Editing a minibinder against a DUF3060 domain-containing protein

The surface this binder covers is a patch of short strands and glycine-rich loops, dotted with mostly acidic charges. It belongs to a DUF3060 domain-containing protein from the Telluria group.

Target sequence: MAKRLPARPFLLLMLVLGTAQGETRAEGVGPISVDAKTISVGGNGYHRSFPCNGRKLIVEGSDHVITTSGVCSDVEITGAKNQVDVAIAPQGTLDVAGTLHVVRWKSSGEPKQEISGIDNKVTRVR

Starting binder, 69 residues: QPEKLSDDEMYEHMLRKMNRYAEDQRRNPEDYKGFRPLTPSIANGFIKLFAEGFPEKAYEGMLEFIERR

This is the structural model for those sequences.
Amino acid sequence: MAKRLPARPFLLLMLVLGTAQGETRAEGVGPISVDAKTISVGGNGYHRSFPCNGRKLIVEGSDHVITTSGVCSDVEITGAKNQVDVAIAPQGTLDVAGTLHVVRWKSSGEPKQEISGIDNKVTRVR
Amino acid sequence: QPEKLSDDEMYEHMLRKMNRYAEDQRRNPEDYKGFRPLTPSIANGFIKLFAEGFPEKAYEGMLEFIERR
């Protein structure tokens, strides 16, 4: 199997992309589910903002950039290279597993933390 | 001669391990109580990380993930 999984010739596309510098939005793909108890984001590449409102936040897959408002009851982040900004309930949980996640979290208390995997940057803010 | 796996060998091993682990979890959930689920989203995350130029981090990250360490 090749080291790369190219979808198409790389060199030709460089000429088309020129000097584009503005807002580049990666279109996300995969399942998103929002119900009364849970916000679940799977797949890859979503750049989304959710009002947590006491829900559990689940982010799995890769390359997601997720910001929340309000407070999440529990947070679970798995896969690779997800970036998450979140407020966590004082008696909630923060569960991070996988590789190269960047998680910025805040809380009015001391949620339980389960952080495993490789090269995850999990930082309490404010 | 090789003291470590080549990128191609790591990739093939990674795919084989992930497929086996995910299938075993689906078929034998009682044997995997307490283990993290390896969903398609998570597996594809490691695959993309490998393809993006972090083969060792993807491979070792996958091993850590399925070993629940």
């Amino acid at each position: 199997m090749a080291k790369r999984l190219p979808a198409r010739p790389f060199l030709l596309l460089m000429l088309v992309l020129g000097t584009a510098q503005g807002e580049t939005r990666a279109e996300g793909v995969g399942p998103i589910s929002v119900d009364a108890k849970t916000i679940s984001v799977g797949g890859n590449g979503y750049h989304r903002s959710f009002p947590c409102n006491g829900r559990k936040l689940i982010v799995e897959g890769s390359d997601h950039v997720i910001t929340t408002s309000g407070v999440c009851s529990d947070v679970e982040i798995t896969g690779a290279k997800n970036q998450v900004d979140v407020a966590i309930a004082p008696q909630g949980t923060l569960d991070v597993a996988g590789t190269l996640h960047v998680v910025r979290w805040k809380s009015s208390g001391e949620p339980k933390q389960e952080i495993s995997g490789i090269d995850n940057k999990v930082t309490r803010v404010r | 001669q090789p003291e470590k796996l080549s990128d191609d060998e790591m990739y093939e091993h990674m795919l084989r391990k992930m497929n086996r682990y995910a299938e075993d979890q689906r078929r034998n959930p009682e044997d995997y109580k307490g283990f993290r689920p390896l969903t398609p989203s998570i597996a594809n995350g490691f695959i993309k990380l490998f393809a993006e130029g972090f083969p060792e981090k993807a491979y070792e990250g996958m091993l850590e993930f399925i070993e629940r360490r």

The binder lays helix 2 along the target from G42 to L100, while the preceding loop reaches the target's D95 and helix 3 lies by its D119. All structures and effects on binding here are computed, not measured. Each round edits the parent sequence, meaning the best design so far.

Round 1. Consider E12D+F46A+L49Y, which is predicted to worsen binding greatly. The variant cannot be placed reliably on the target. Binder L49 normally rests against the target's A80, K81, T99 and L100, with F46 grazing the same area and E12 away from the interface. Reshaping that hydrophobic pair is a plausible cause, though no edit is isolated.

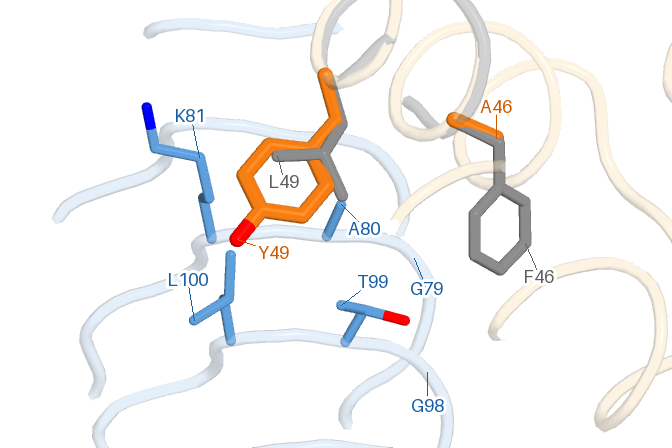
L49Y and F46A overlaid on the parent pose near target A80, K81, T99 and L100, with old side chains gray, new ones orange and target residues blue. The close-ups each come from a single predicted structure, whose polar contacts are dashed; the text follows the consensus of the predictions, so the two can differ.

Round 2. F50I: a worse binder, by prediction. Neither side chain holds a steady contact with the target, yet the pose moves: binder L49 loses target L100, and binder K48 picks up target S62. The phenylalanine may support helix 2 from within the binder.

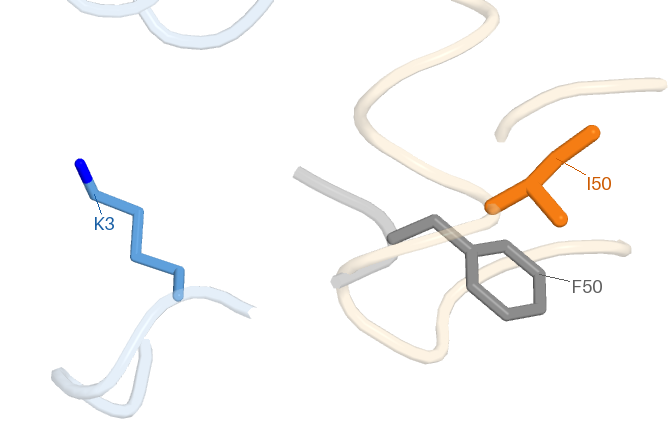
F50I, shown with target K3.

Round 3. R36S+T39K+S41H is expected to bind far less strongly than the parent sequence. No dependable pose emerges. These edits replace the binder's R36, which forms a salt bridge with target D95, along with T39 and S41, which hydrogen-bond to target E60 and the target G43 backbone. Any of those losses could matter.

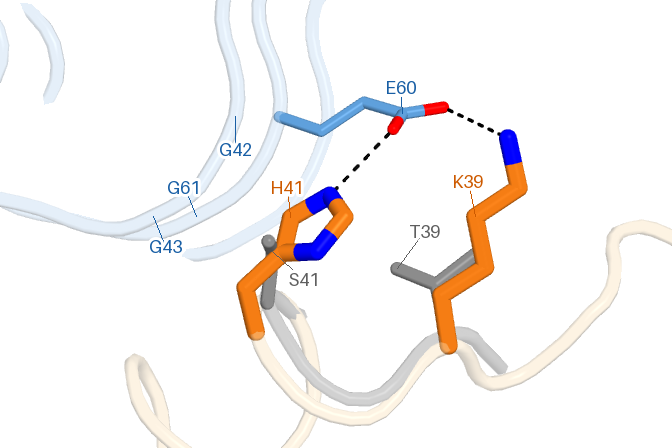
S41H and T39K beside target G42, G43, E60 and G61.

Round 4. Under E12K+K48Q+E60R, the modelled interface becomes much weaker. Binder Q48 touches target A80 but gives up the lysine's salt bridge to target D63. Binder K12 and R60 find no steady partner. The binder shifts, gaining a salt bridge from R36 to target E76 but losing the hold of T39 on target E60.

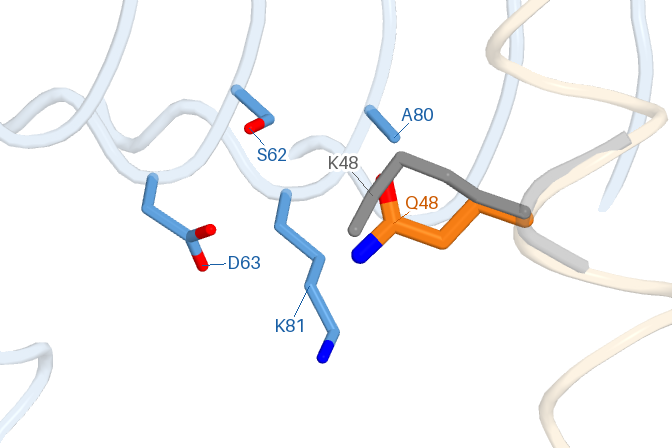
K48Q near target S62, D63, A80 and K81, with the old binder laid onto the new pose.

Round 5. In silico, D7Q+D8Y+T39R falls far below the parent sequence in affinity. Its placement is uncertain. Of the edited binder residues, only T39 touches the target, hydrogen-bonding to E60. Arginine complements that glutamate in charge but may be too long, although the helix 1 edits could also be responsible.

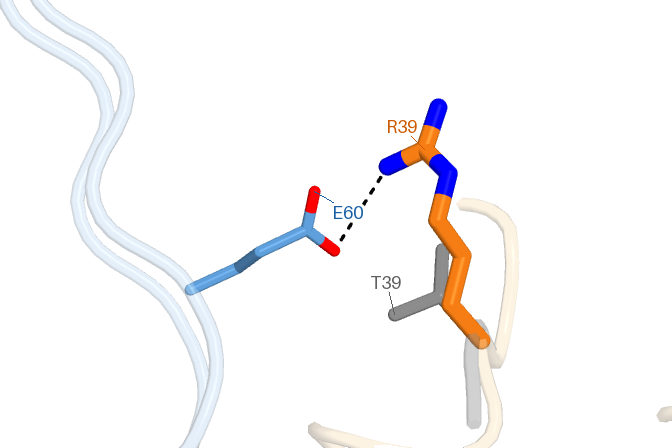
T39R beside target E60.

Round 6. Take Y11D+S41G+E64N, which is predicted to weaken binding sharply. Again the pose is unresolved. Glycine removes the binder S41 side chain from beside target G42 and E60, and E64N alters a contact with target G117. Binder Y11 has no steady target contact, so any cost there is probably indirect.

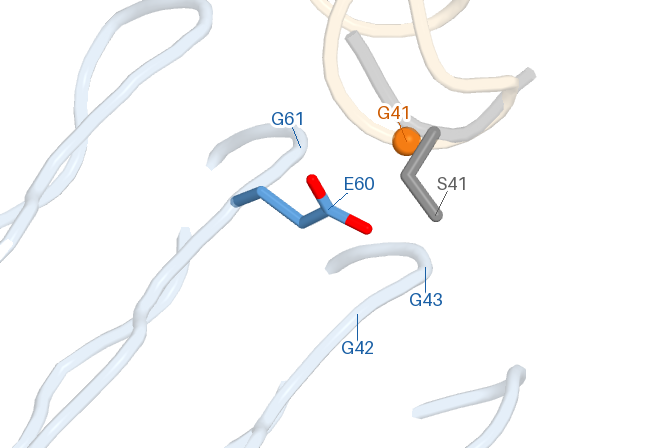
S41G overlaid on the parent pose near target G42, G43, E60 and G61.

Round 7. S41F: about the same predicted binding. The binder loses its hydrogen bond to the target G43 backbone, but with a shift in pose the ring lies across target P31, G42, G43 and E60. Glycines leave their backbone exposed to a flat ring, and the broader contact seems to offset the lost bond. Serine stays for now.

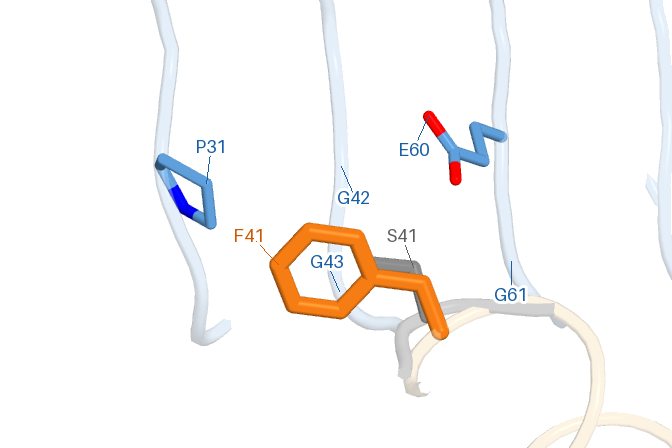
S41F against target P31, G42, G43 and E60.

Round 8. The I42T variant is computed to bind about as strongly as the parent sequence. Binder I42 touches target E60 and T78. Threonine, in an adjusted pose, lets go of E60 and adds a hydrogen bond to T78. The trade looks even, and the edit is not kept.

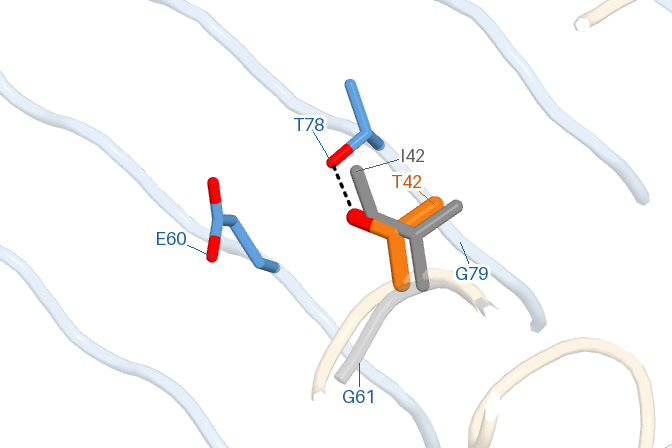
I42T near target E60 and T78.

Round 9. With R36V+F46H+L49A, the predicted interface becomes far weaker. No trustworthy pose is found. Valine cannot replace the binder's salt bridge to target D95, histidine makes position 46 more polar, and alanine removes most of the leucine that meets target A80 and L100. Their separate costs are unknown.

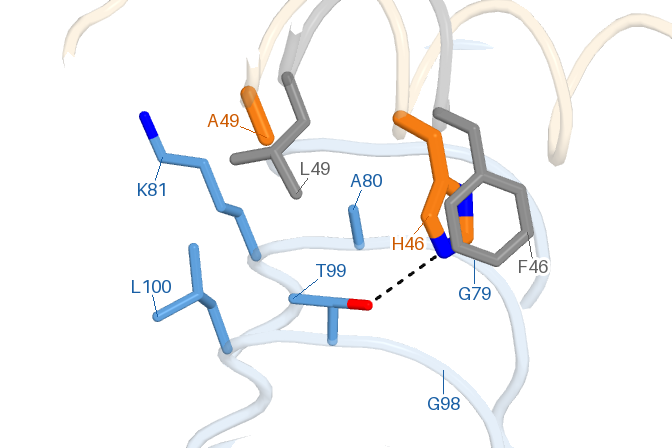
L49A and F46H near target G79, A80, K81, G98, T99 and L100.

Round 10. Computed affinity drops steeply for R36E+A51E+E64Y. The complex has no reliable arrangement. R36E puts a negative charge where the binder faced target D95, so repulsion is a reasonable suspect. However, the variant also brings a bulky ring to the contact with target G117 and a charge to binder position 51, previously without a target partner.

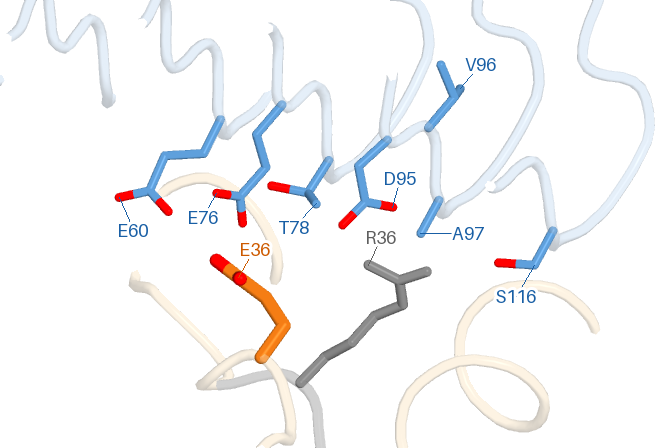
R36E overlaid on the parent pose near target E76, D95, A97 and S116.

Round 11. Consider K48R+E52N+R69Q, which is expected to worsen binding substantially. Binder R48 keeps the salt bridge to target D63 and adds target N44 and S62. Binder N52 escapes the like charge of D63 but forfeits the salt bridge to target K81, while position 69 remains unengaged. The pose changes, and binder F65 leaves target T78 and A97. These losses may outweigh the arginine's gains.

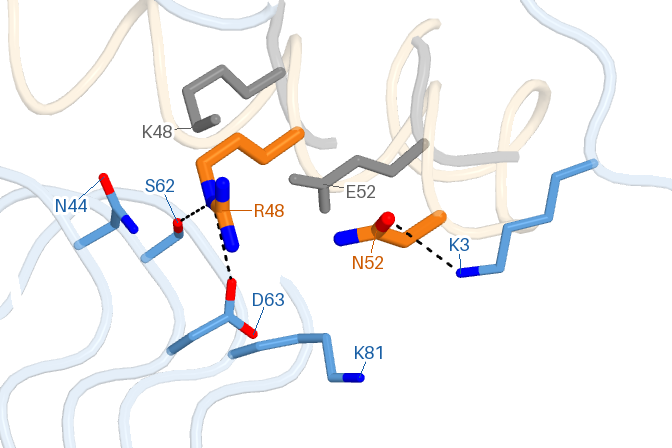
K48R and E52N near target N44, S62, D63 and K81.

Round 12. G45A: a better binder, as modelled. The binder's glycine only brushes the target, whereas the new methyl group settles against target G61, S62 and G79. It probably fills a small gap, and alanine also suits a helix better. Although the pose shifts and binder F65 loses target A97, this variant becomes the parent sequence.

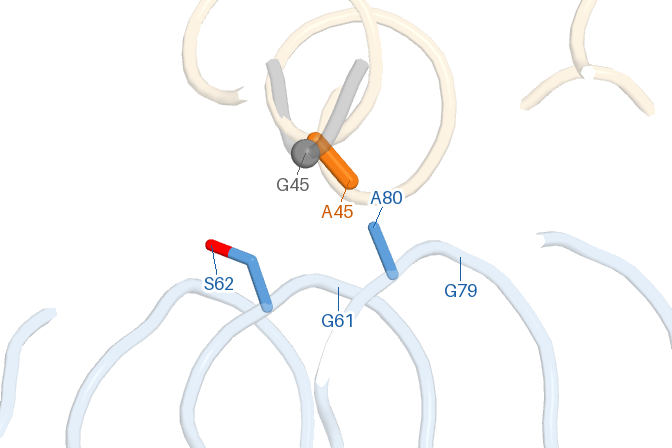
G45A among target G61, S62, G79 and A80.

Round 13. I42R+K57R+E60V is predicted to bind much less strongly than the new parent. Binder R42 forms salt bridges with target E60 and E76, R57 keeps target D119 while reaching T99, L100 and I118, and V60 also meets target I118. The binder moves and its R36 loses target A97, but the contacts do not explain so large a decline.

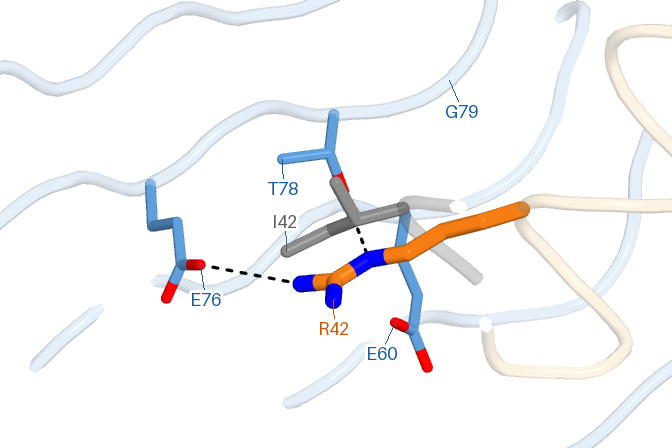
I42R near target E60, E76 and T78.

Round 14. Under A45S, the computed interface becomes weaker. Binder S45 touches the same target G61, S62 and G79, and binder E60 gains target I118. The hydroxyl makes no hydrogen bond to the target, so it may pay for shedding water without return. Together with glycine, this suggests a site suited to a small nonpolar group.

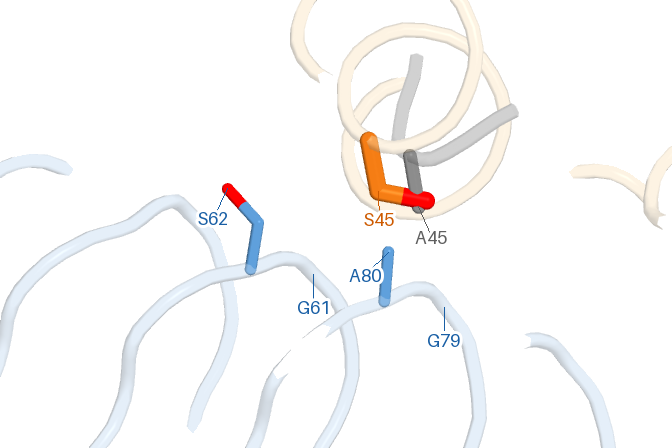
A45S among target G61, S62, G79 and A80.

Round 15. Modelled affinity declines for I42L+E60L+R68Y. Binder L60 gains a nonpolar contact with target I118, but L42 keeps only target T78, losing E60. Binder Y68 drops the hydrogen bond that arginine makes to target S116 in the current parent, and binder R36 slips off target A97. No single edit can be blamed.

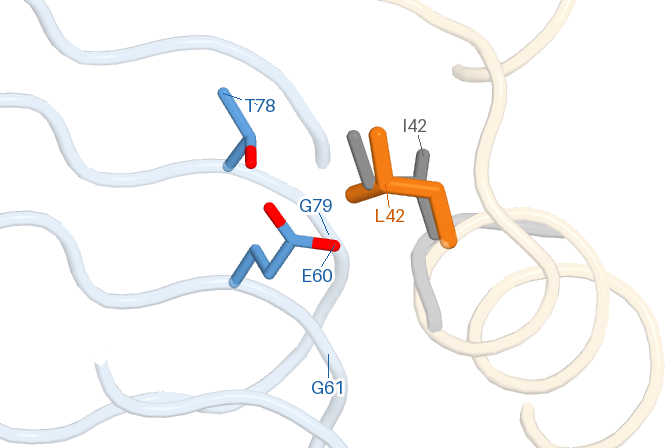
I42L near target E60 and T78.

Round 16. Take N44K, which is predicted to leave binding about the same. The binder's asparagine only skims the target's own N44, and lysine finds no lasting contact. Little seems to be at stake here, and the edit is not kept.

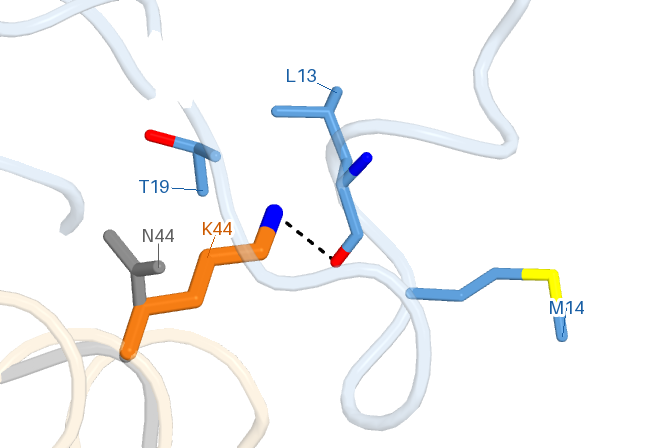
N44K with target L13, M14 and T19, the old binder laid onto the new pose.

Round 17. S41F+I42V+E60L: a predicted gain in binding. Binder F41 covers target P31, G42, G43 and E60, the smaller V42 trades target E60 for G79 while keeping T78, and L60 meets target I118. Binder F65 regains target A97. S41F was neutral alone on the starting design and E60L was part of a setback in round 15, so credit belongs to the combination, which is kept.

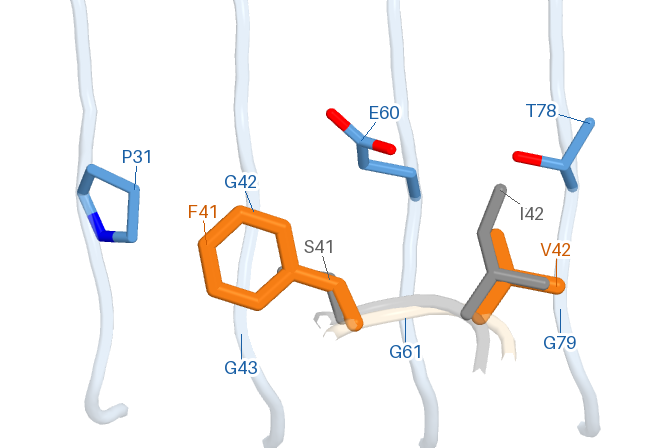
S41F and I42V against target P31, G42, G43, E60, T78 and G79.

The best design overall carries S41F+I42V+G45A+E60L. It is predicted to bind far better than the start, with a confidently modelled interface.

Final binder: QPEKLSDDEMYEHMLRKMNRYAEDQRRNPEDYKGFRPLTPFVANAFIKLFAEGFPEKAYLGMLEFIERR

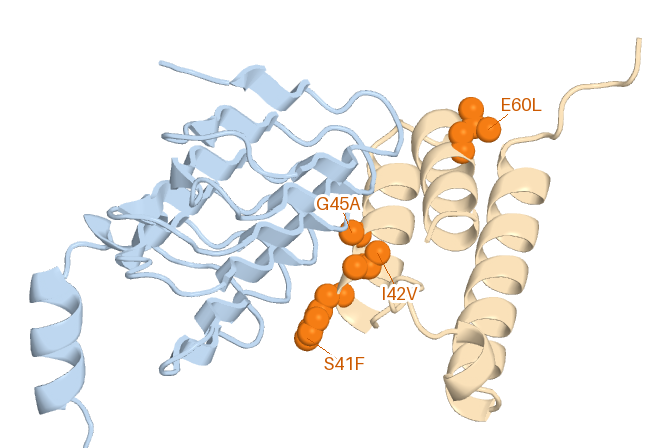
The final complex, with the target pale blue, the binder pale orange and side chains that differ from the start as orange spheres.

For this target, the predictions favor a close-fitting nonpolar face on helix 2. The clearest preference is alanine at binder position 45, against target G61, S62 and G79, ahead of both glycine and serine. A ring at 41 and a compact branched residue at 42 work in combination with leucine at 60, which meets target I118. Binder F46, L49 and F65 complete the nonpolar surface, with F50 possibly supporting it from behind.

Around that face, the favored design keeps complementary polar pairs: binder R36 with target D95, T39 with E60, K48 with D63, E52 with K81, and K57 with D119. Edits to these binder residues, or to F46 and L49, come only in groups, all predicted to be far worse, so their individual importance is inferred. The predictions argue against disturbing them, swapping F50 for isoleucine, or adding long arginines simply to collect more contacts.